# Mutating a nanobody against a Myxococcota PilZ domain-containing protein

The surface this nanobody covered was a helical stretch near the C-terminus of a PilZ domain-containing protein from Myxococcota, together with a nearby loop and the N-terminal residue. No experiments back the structures or binding outcomes here; all are predictions.

Target sequence: MTLGAITIAQGGQGEALAFAGEVLHVVIERAYAPGAPLSITLAREAGALSLSGKTIGSKRREDGRFDVRVRLVSLRREDRATLEALAAVRG

Starting nanobody: QVQLVESGGGLVQPRGSLRLSCAASGFTFPPALWSWYRQAPGKEREMVSTIIVSTGTTNYSDSVKGRFTISRDNAKNTVYLHMNSLKPEDTAVYYCNALTLFTEPWGQGTQVTVSS

Computed backbone of the complex, before any changes:
């Protein structure tokens, strides 16, 4: 169960899988170098989340997509609460 | 199917108080997050308050901090918004929203009008 569909402004689409410790785990079509800035839109029925972060690392999956870990920055309290709730019920 | 029903809205004088209720029914999976939103005429819907079920952690928009309190009653499957020190700017339709495993149902809303 994913946290929701995502779009990356720097390129690529995929899903958010987990959130903990201000780190978002996503699966997307491409890799990013460590430290790369990312702007992520997470789709929700109640309204999209706009998130910013920096890539920690990428790992190629067997299906050809990448597990990418993103350290979120400047995360608003309400967005953190939403991500924590999504992770608790869907993660 | 999940249904959320808001109640407790009405007309109130400035500096008055109201308690909104959001009663929930029909859940297969319990909510992880309860939220109150509001929408004034001609404006976008905005977050008012949230509560995380597992931790009890609450959040409030800056415009309502110190005046509004969100709470919930597990036994009644009900969430409340206690509104104090009401201002004309708080006039809006107030909506309850729940984040569940698959859906984020909305209530139909309850009107709060604070006289000017």
């Amino acid at each position: 169960m994913t946290l929701g569909a995502i779009t990356i402004a720097q390129g690529g689409q995929g899903e958010a899988l987990a959130f903990a410790g201000e780190v978002l785990h996503v699966v997307i079509e491409r890799a990013y170098a460590p430290g790369a800035p990312l702007s992520i839109t997470l789709a929700r029925e109640a309204g999209a989340l706009s998130l910013s972060g920096k890539t920690i690392g990428s790992k190629r999956r067997e299906d050809g997509r990448f597990d990418v870990r993103v350290r979120l920055v400047s995360l608003r309290r309400e967005d953190r609460a939403t991500l924590e709730a999504l992770a608790a019920v869907r993660g | 199917q999940v249904q959320l029903v808001e109640s407790g809205g009405g007309l109130v004088q400035p500096r008055g108080s109201l308690r909104l209720s959001c009663a929930a029914s029909g859940f297969t999976f319990p909510p992880a997050l309860w939220s109150w939103y509001r929408q004034a005429p001609g404006k976008e819907r905005e977050m008012v308050s949230t509560i995380i079920v597992s931790t009890g952690t609450t959040n409030y928009s800056d415009s309502v901090k110190g005046r509004f309190t969100i709470s919930r009653d597990n036994a009644k499957n009900t969430v409340y918004l206690h509104m104090n020190s009401l201002k004309p700017e708080d006039t809006a339709v107030y909506y309850c929203n729940a984040l569940t495993l698959f859906t984020e149902p909305w209530g139909q809303g309850t009107q709060v009008t604070v006289s000017s």

Numbering runs sequentially along each chain, not by an antibody scheme. Each round mutated the best design so far, called the parent sequence.

## Round 1: N59E

The binder's Asn59, in CDR2, packed against target Arg77. Modeling suggested that, upon N59E, the binder lost affinity for the target. No reliable pose emerged. Glutamate seems a natural partner for arginine, but binder Asp62 already paired with Arg77, so another acid may have been unwelcome.

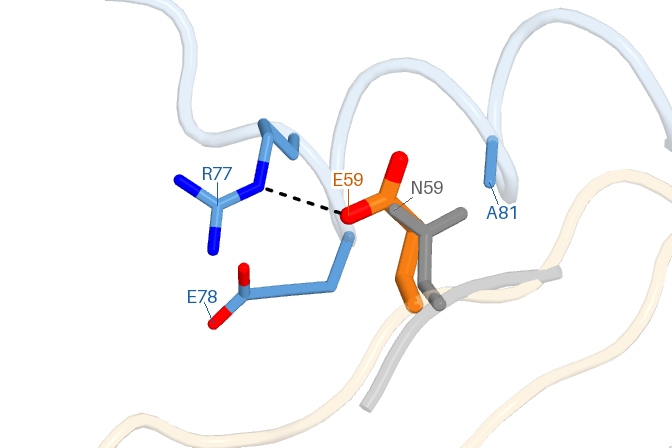
N59E with target Arg77, Glu78 and Ala81; close-ups show the old side chain gray, the new one orange and target residues blue. These views use one predicted model apiece and draw its polar contacts as dashes; some don't hold up in repeat predictions, and the text doesn't count them.

## Round 2: E104Y

Glu104, in the binder's CDR3, formed a salt bridge with target Arg44, hydrogen-bonded with Glu45 and packed against both. With E104Y included, the binder was predicted to underperform the parent sequence. Its placement was uncertain. Tyrosine cannot form that salt bridge, which probably mattered.

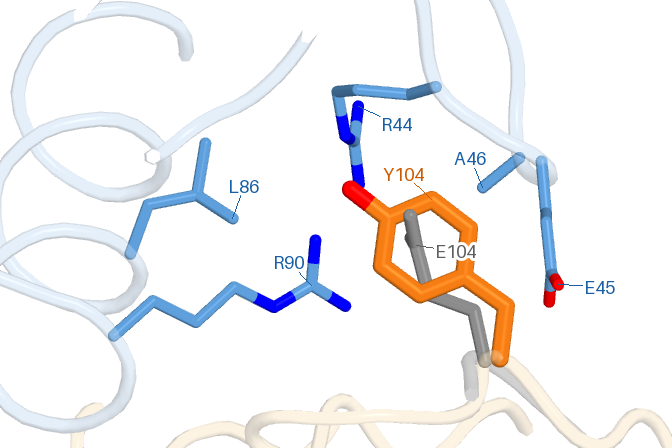
E104Y overlaid on the parent pose, near target Arg44, Glu45 and Ala46.

## Round 3: T100S and E104D

In CDR3, Thr100 made a backbone hydrogen bond to target Arg90, while Glu104 engaged target Arg44 and Glu45. The double variant looked like a better binder than the parent sequence in the models, and both mutations were carried forward.

Ser100 kept the backbone bond. Asp104 kept the salt bridge and a backbone bond to Glu45, and added packing and hydrogen bonding with target Ala46, although its charge sat near Glu45's. Binder Thr103 gained a hydrogen bond to Glu45, and binder Leu33 gained packing on target Ala81 and Thr82, while binder Ala32 loosened from target Val89. The shorter acid may have seated CDR3 more snugly, but neither mutation was tested alone.

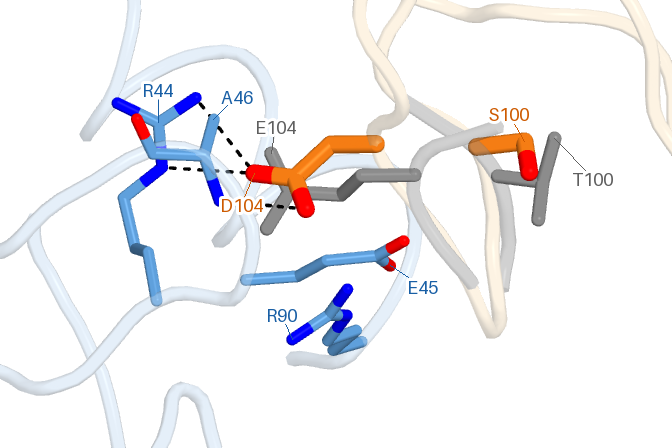
T100S and E104D with target Arg44, Glu45, Ala46 and Arg90.

## Round 4: F102G

The binder's Phe102, in CDR3, rested against target Met1. For the F102G variant, predicted affinity declined sharply, with no dependable pose. Glycine removed a hydrophobic partner for methionine and probably made the loop floppier.

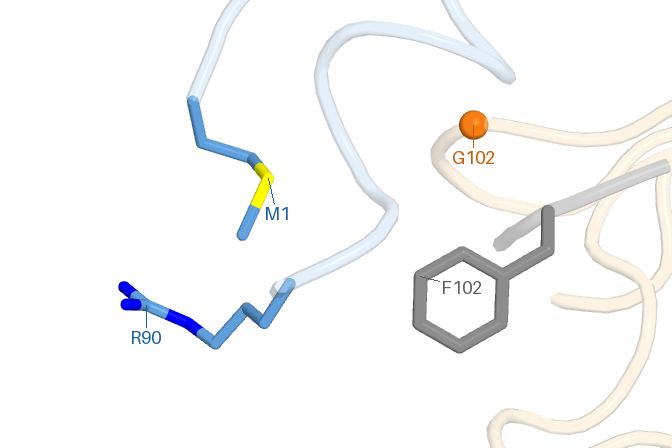
F102G with target Met1 and Arg90.

## Round 5: N59S and P105A

Binder Asn59 now only grazed target Arg77 and Ala81, and CDR3's Pro105 grazed target Glu45. Built from the parent sequence, this variant was computed to be much the weaker binder. It could not be placed with confidence. Such faint contacts explain little, though losing proline's rigidity may have contributed.

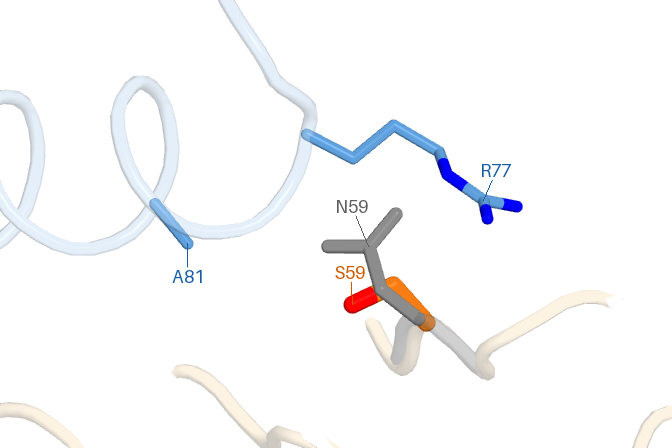
N59S overlaid on the parent pose, with target Arg77 and Ala81.

## Round 6: I52P

Ile52, in the binder's CDR2, packed on target Ala81. Modeling suggested that I52P cost the binder affinity. Pro52 made no lasting target contact. Binder Asp62 lost its salt bridge to target Arg77, and binder Leu101 left target Met1, although binder Asp104 now packed on target Glu45 without the close approach of like charges. Proline may have distorted the CDR2 backbone.

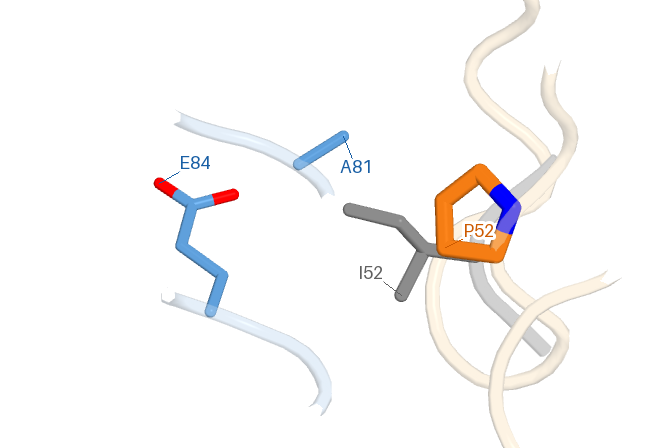
I52P with target Ala81 and Glu84.

## Round 7: L33I and L101V

CDR1's Leu33 lay against target Ala81, Thr82 and Ala85. CDR3's Leu101 packed on target Met1 and Arg90, with a backbone bond to Arg90. With both mutations, the binder was expected to fall far behind the parent sequence, and no convincing pose was found. Both replacements branch close to the backbone and may fit poorly, but either could have been responsible.

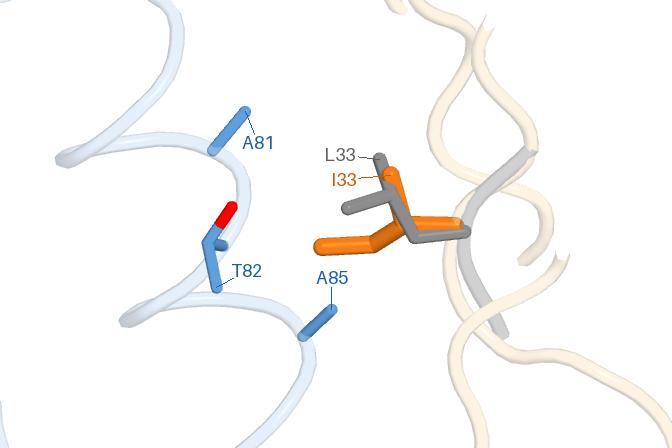
L33I overlaid on the parent pose, with target Ala81, Thr82 and Ala85.

## Round 8: L99I and F102Y

The binder's Leu99, in CDR3, packed on target Ala85 and Leu86, and its Phe102 on target Met1. This variant looked like a much worse binder in the predictions, with no trustworthy pose. Moving a branch or adding a hydroxyl may have upset close hydrophobic packing; the pair could not be separated.

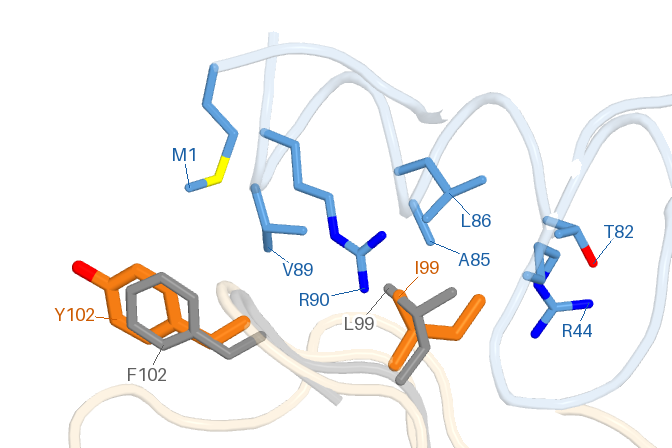
L99I and F102Y with target Met1, Ala85, Leu86 and Val89.

## Round 9: S100Y

Binder Ser100 made a backbone hydrogen bond to target Arg90. For S100Y, modeled affinity dropped steeply, and the binding mode was unresolved. A backbone bond alone doesn't explain this, but a large ring may have disturbed a loop shape that accommodated serine and threonine.

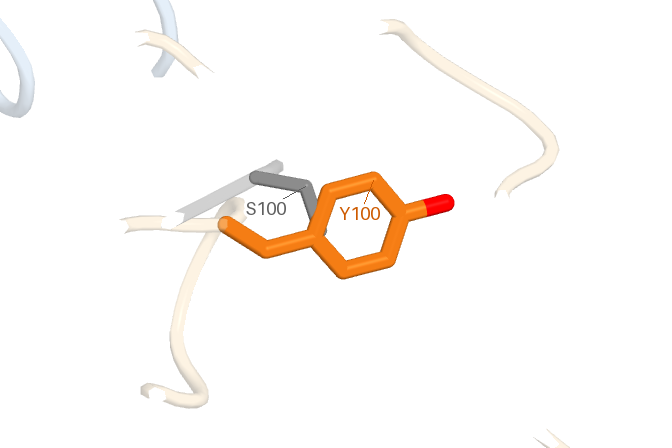
S100Y overlaid on the parent pose, with no target residue close enough to draw.

## Round 10: P105R

Binder Pro105 only brushed target Glu45. The P105R variant was predicted to be far weaker than the parent sequence and had no reliable pose. Whatever attraction arginine offered Glu45, proline's restraint on CDR3 may have been worth more.

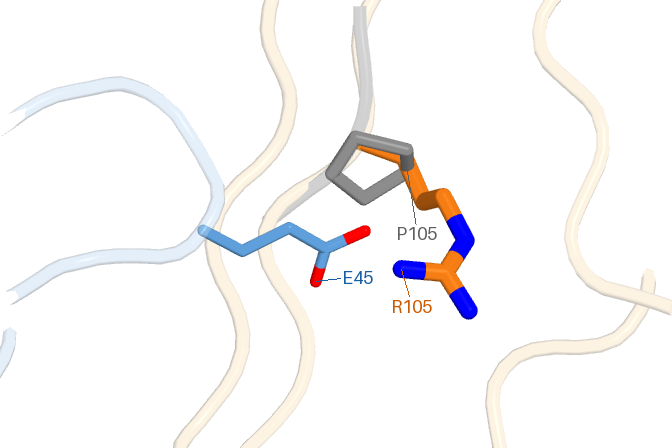
P105R overlaid on the parent pose, with target Glu45.

## Round 11: I52N

Binder Ile52 still packed on target Ala81. Modeling suggested that, upon I52N, the binder gained affinity, and the mutation joined the parent sequence. Asn52 had no persistent target contact, and binder Leu33 lost its packing on target Thr82, so contacts don't explain the gain. Since proline also gave up Ala81, the difference may lie in how each residue shaped CDR2.

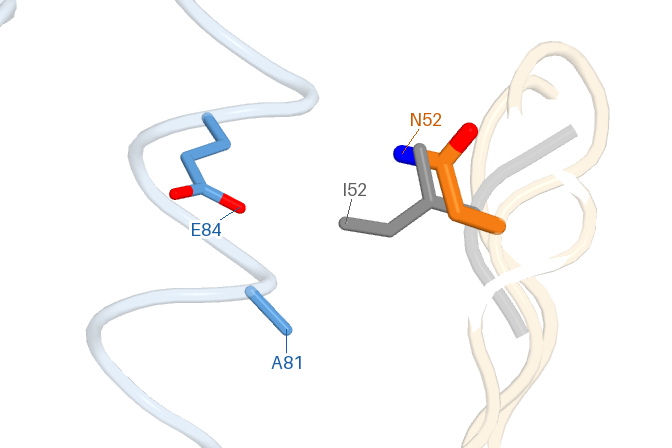
I52N with target Ala81 and Glu84.

## Round 12: L101R

Binder Leu101 packed on target Met1, Val89 and Arg90, with a backbone bond to Arg90. With L101R included, the binder was predicted to outbind the parent sequence by a wide margin, so it was kept.

Arg101 no longer packed on Arg90, but retained the other contacts and added a hydrogen bond to Val89's backbone. Binder Asn97 gained a hydrogen bond to target Arg44, and binder Asp104 no longer crowded the charge of target Glu45. Arginine's long stem probably stood in for leucine while its polar tip reached an exposed carbonyl at the helix end.

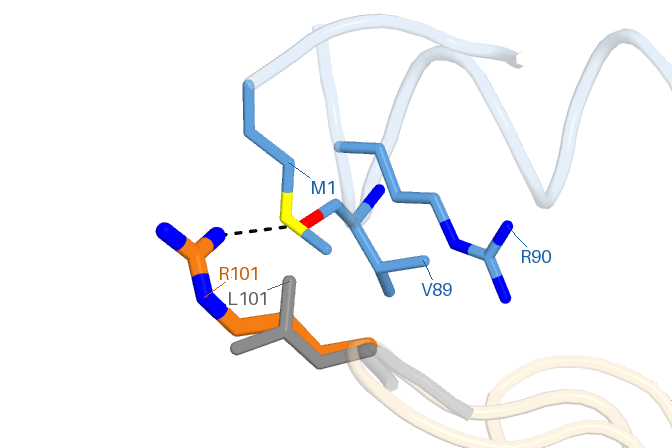
L101R with target Met1, Val89 and Arg90.

## Round 13: A32V and D104T

CDR1's Ala32 lightly touched target Ala85 and Val89, while binder Asp104 bridged to target Arg44 and bonded with Glu45 and Ala46. The variant looked like a far worse binder in the models, with no settled pose. Losing the acid was a plausible cause, echoing E104Y, though Val32 may have contributed.

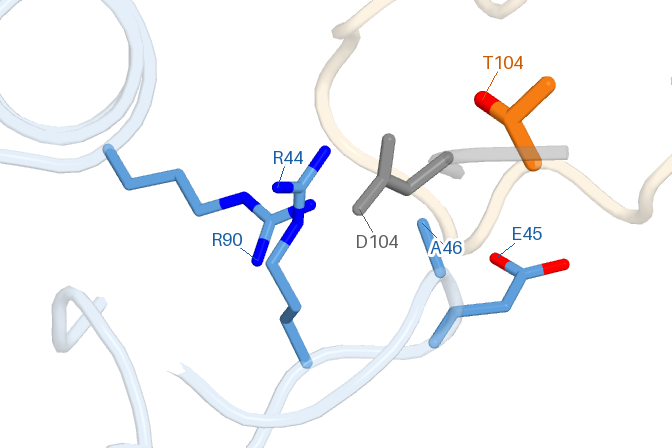
D104T overlaid on the parent pose, with target Arg44, Glu45 and Ala46.

## Round 14: N59R and F102W

Binder Asn59 packed on target Arg77, and binder Phe102 on target Met1. For this pair, computed affinity fell sharply, and the pose was uncertain. Arg59 might have repelled Arg77, or tryptophan might have been too bulky.

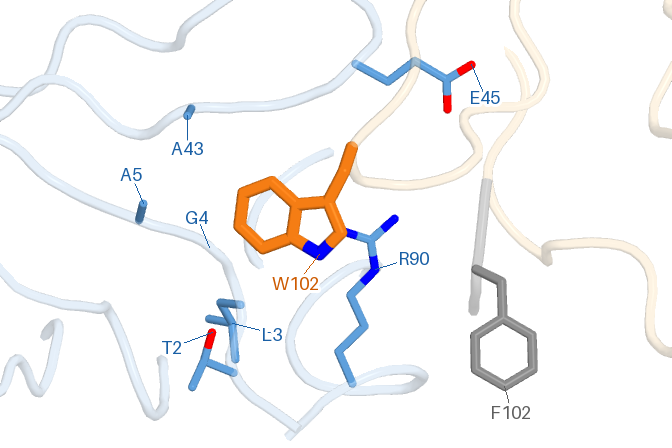
F102W with nearby target residues, including Thr2, Leu3, Glu45 and Arg90.

## Round 15: R101Y

Binder Arg101 packed on target Met1 and Val89 and hydrogen-bonded with Val89 and Arg90. Made from the parent sequence, R101Y was predicted to be much the weaker binder. The pose shifted, and Tyr101 held no stable target contact. Binder Asn59, Phe102 and Asp104 lost their packing on target Arg77, Met1 and Ala46, respectively. A rigid ring apparently could not fit where flexible leucine and arginine had.

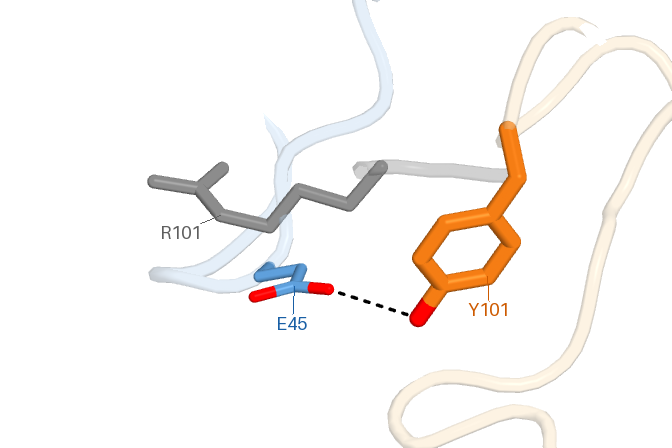
R101Y with target Glu45, the parent binder overlaid on the variant's pose.

## Round 16: S100Q and P105F

Binder Ser100 made its backbone bond to target Arg90, and binder Pro105 skimmed target Glu45. Modeling suggested that these mutations cost a great deal of affinity, leaving no credible pose. Both positions had already resisted larger residues individually, so either may have disrupted CDR3.

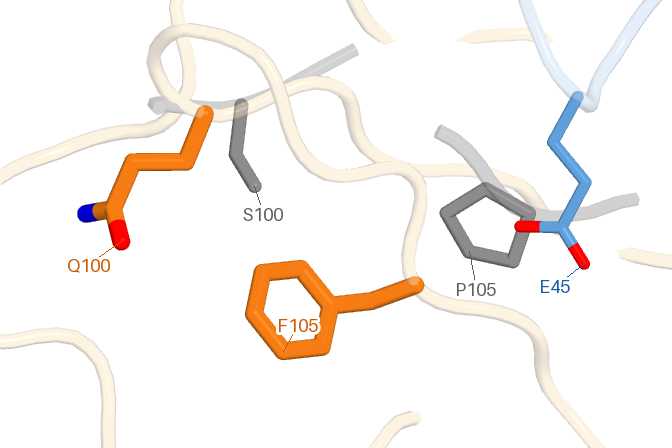
S100Q and P105F overlaid on the parent pose, with target Glu45.

## The best design and what this target wants

The best design came from round 12 and carried I52N, T100S, L101R and E104D. It was predicted to bind far better than the starting nanobody, with a confidently modeled interface.

Final nanobody: QVQLVESGGGLVQPRGSLRLSCAASGFTFPPALWSWYRQAPGKEREMVSTINVSTGTTNYSDSVKGRFTISRDNAKNTVYLHMNSLKPEDTAVYYCNALSRFTDPWGQGTQVTVSS

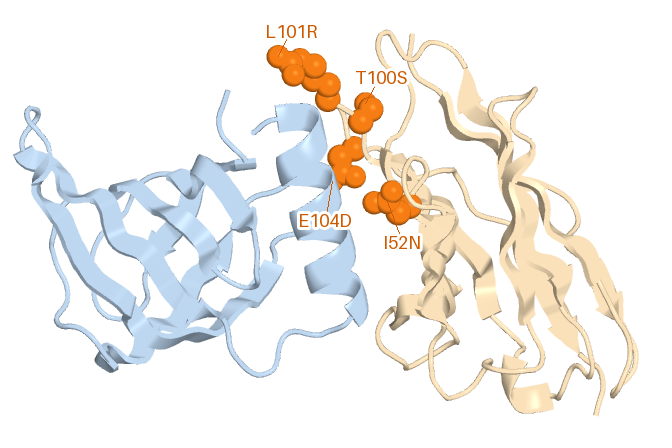
The final complex, target pale blue and binder pale orange, with side chains that differ from the start as orange spheres.

Along the target's helix, the predictions favored binder Leu33 against Ala81 and Ala85, and binder Leu99 against Ala85 and Leu86, although those leucines were only changed in paired mutations. Target Arg77 was held by binder Met47, Asn59, Tyr60 and Asp62. At the helix end and Met1, the models favored a small residue at binder position 100, arginine at 101 for both packing and hydrogen bonding, and phenylalanine at 102.

At the target's Arg44–Ala46 loop, they favored an acid at binder position 104, supported by hydrogen bonds from binder Asn97, Thr103 and Trp106. They also preferred proline at binder position 105 and asparagine at 52, possibly for loop shape.

The predictions argued against tyrosine at binder positions 100, 101 and 104, glycine at 102, proline at 52, arginine at 105 and glutamate at 59. A nearby opposite charge was not enough to make a mutation favorable.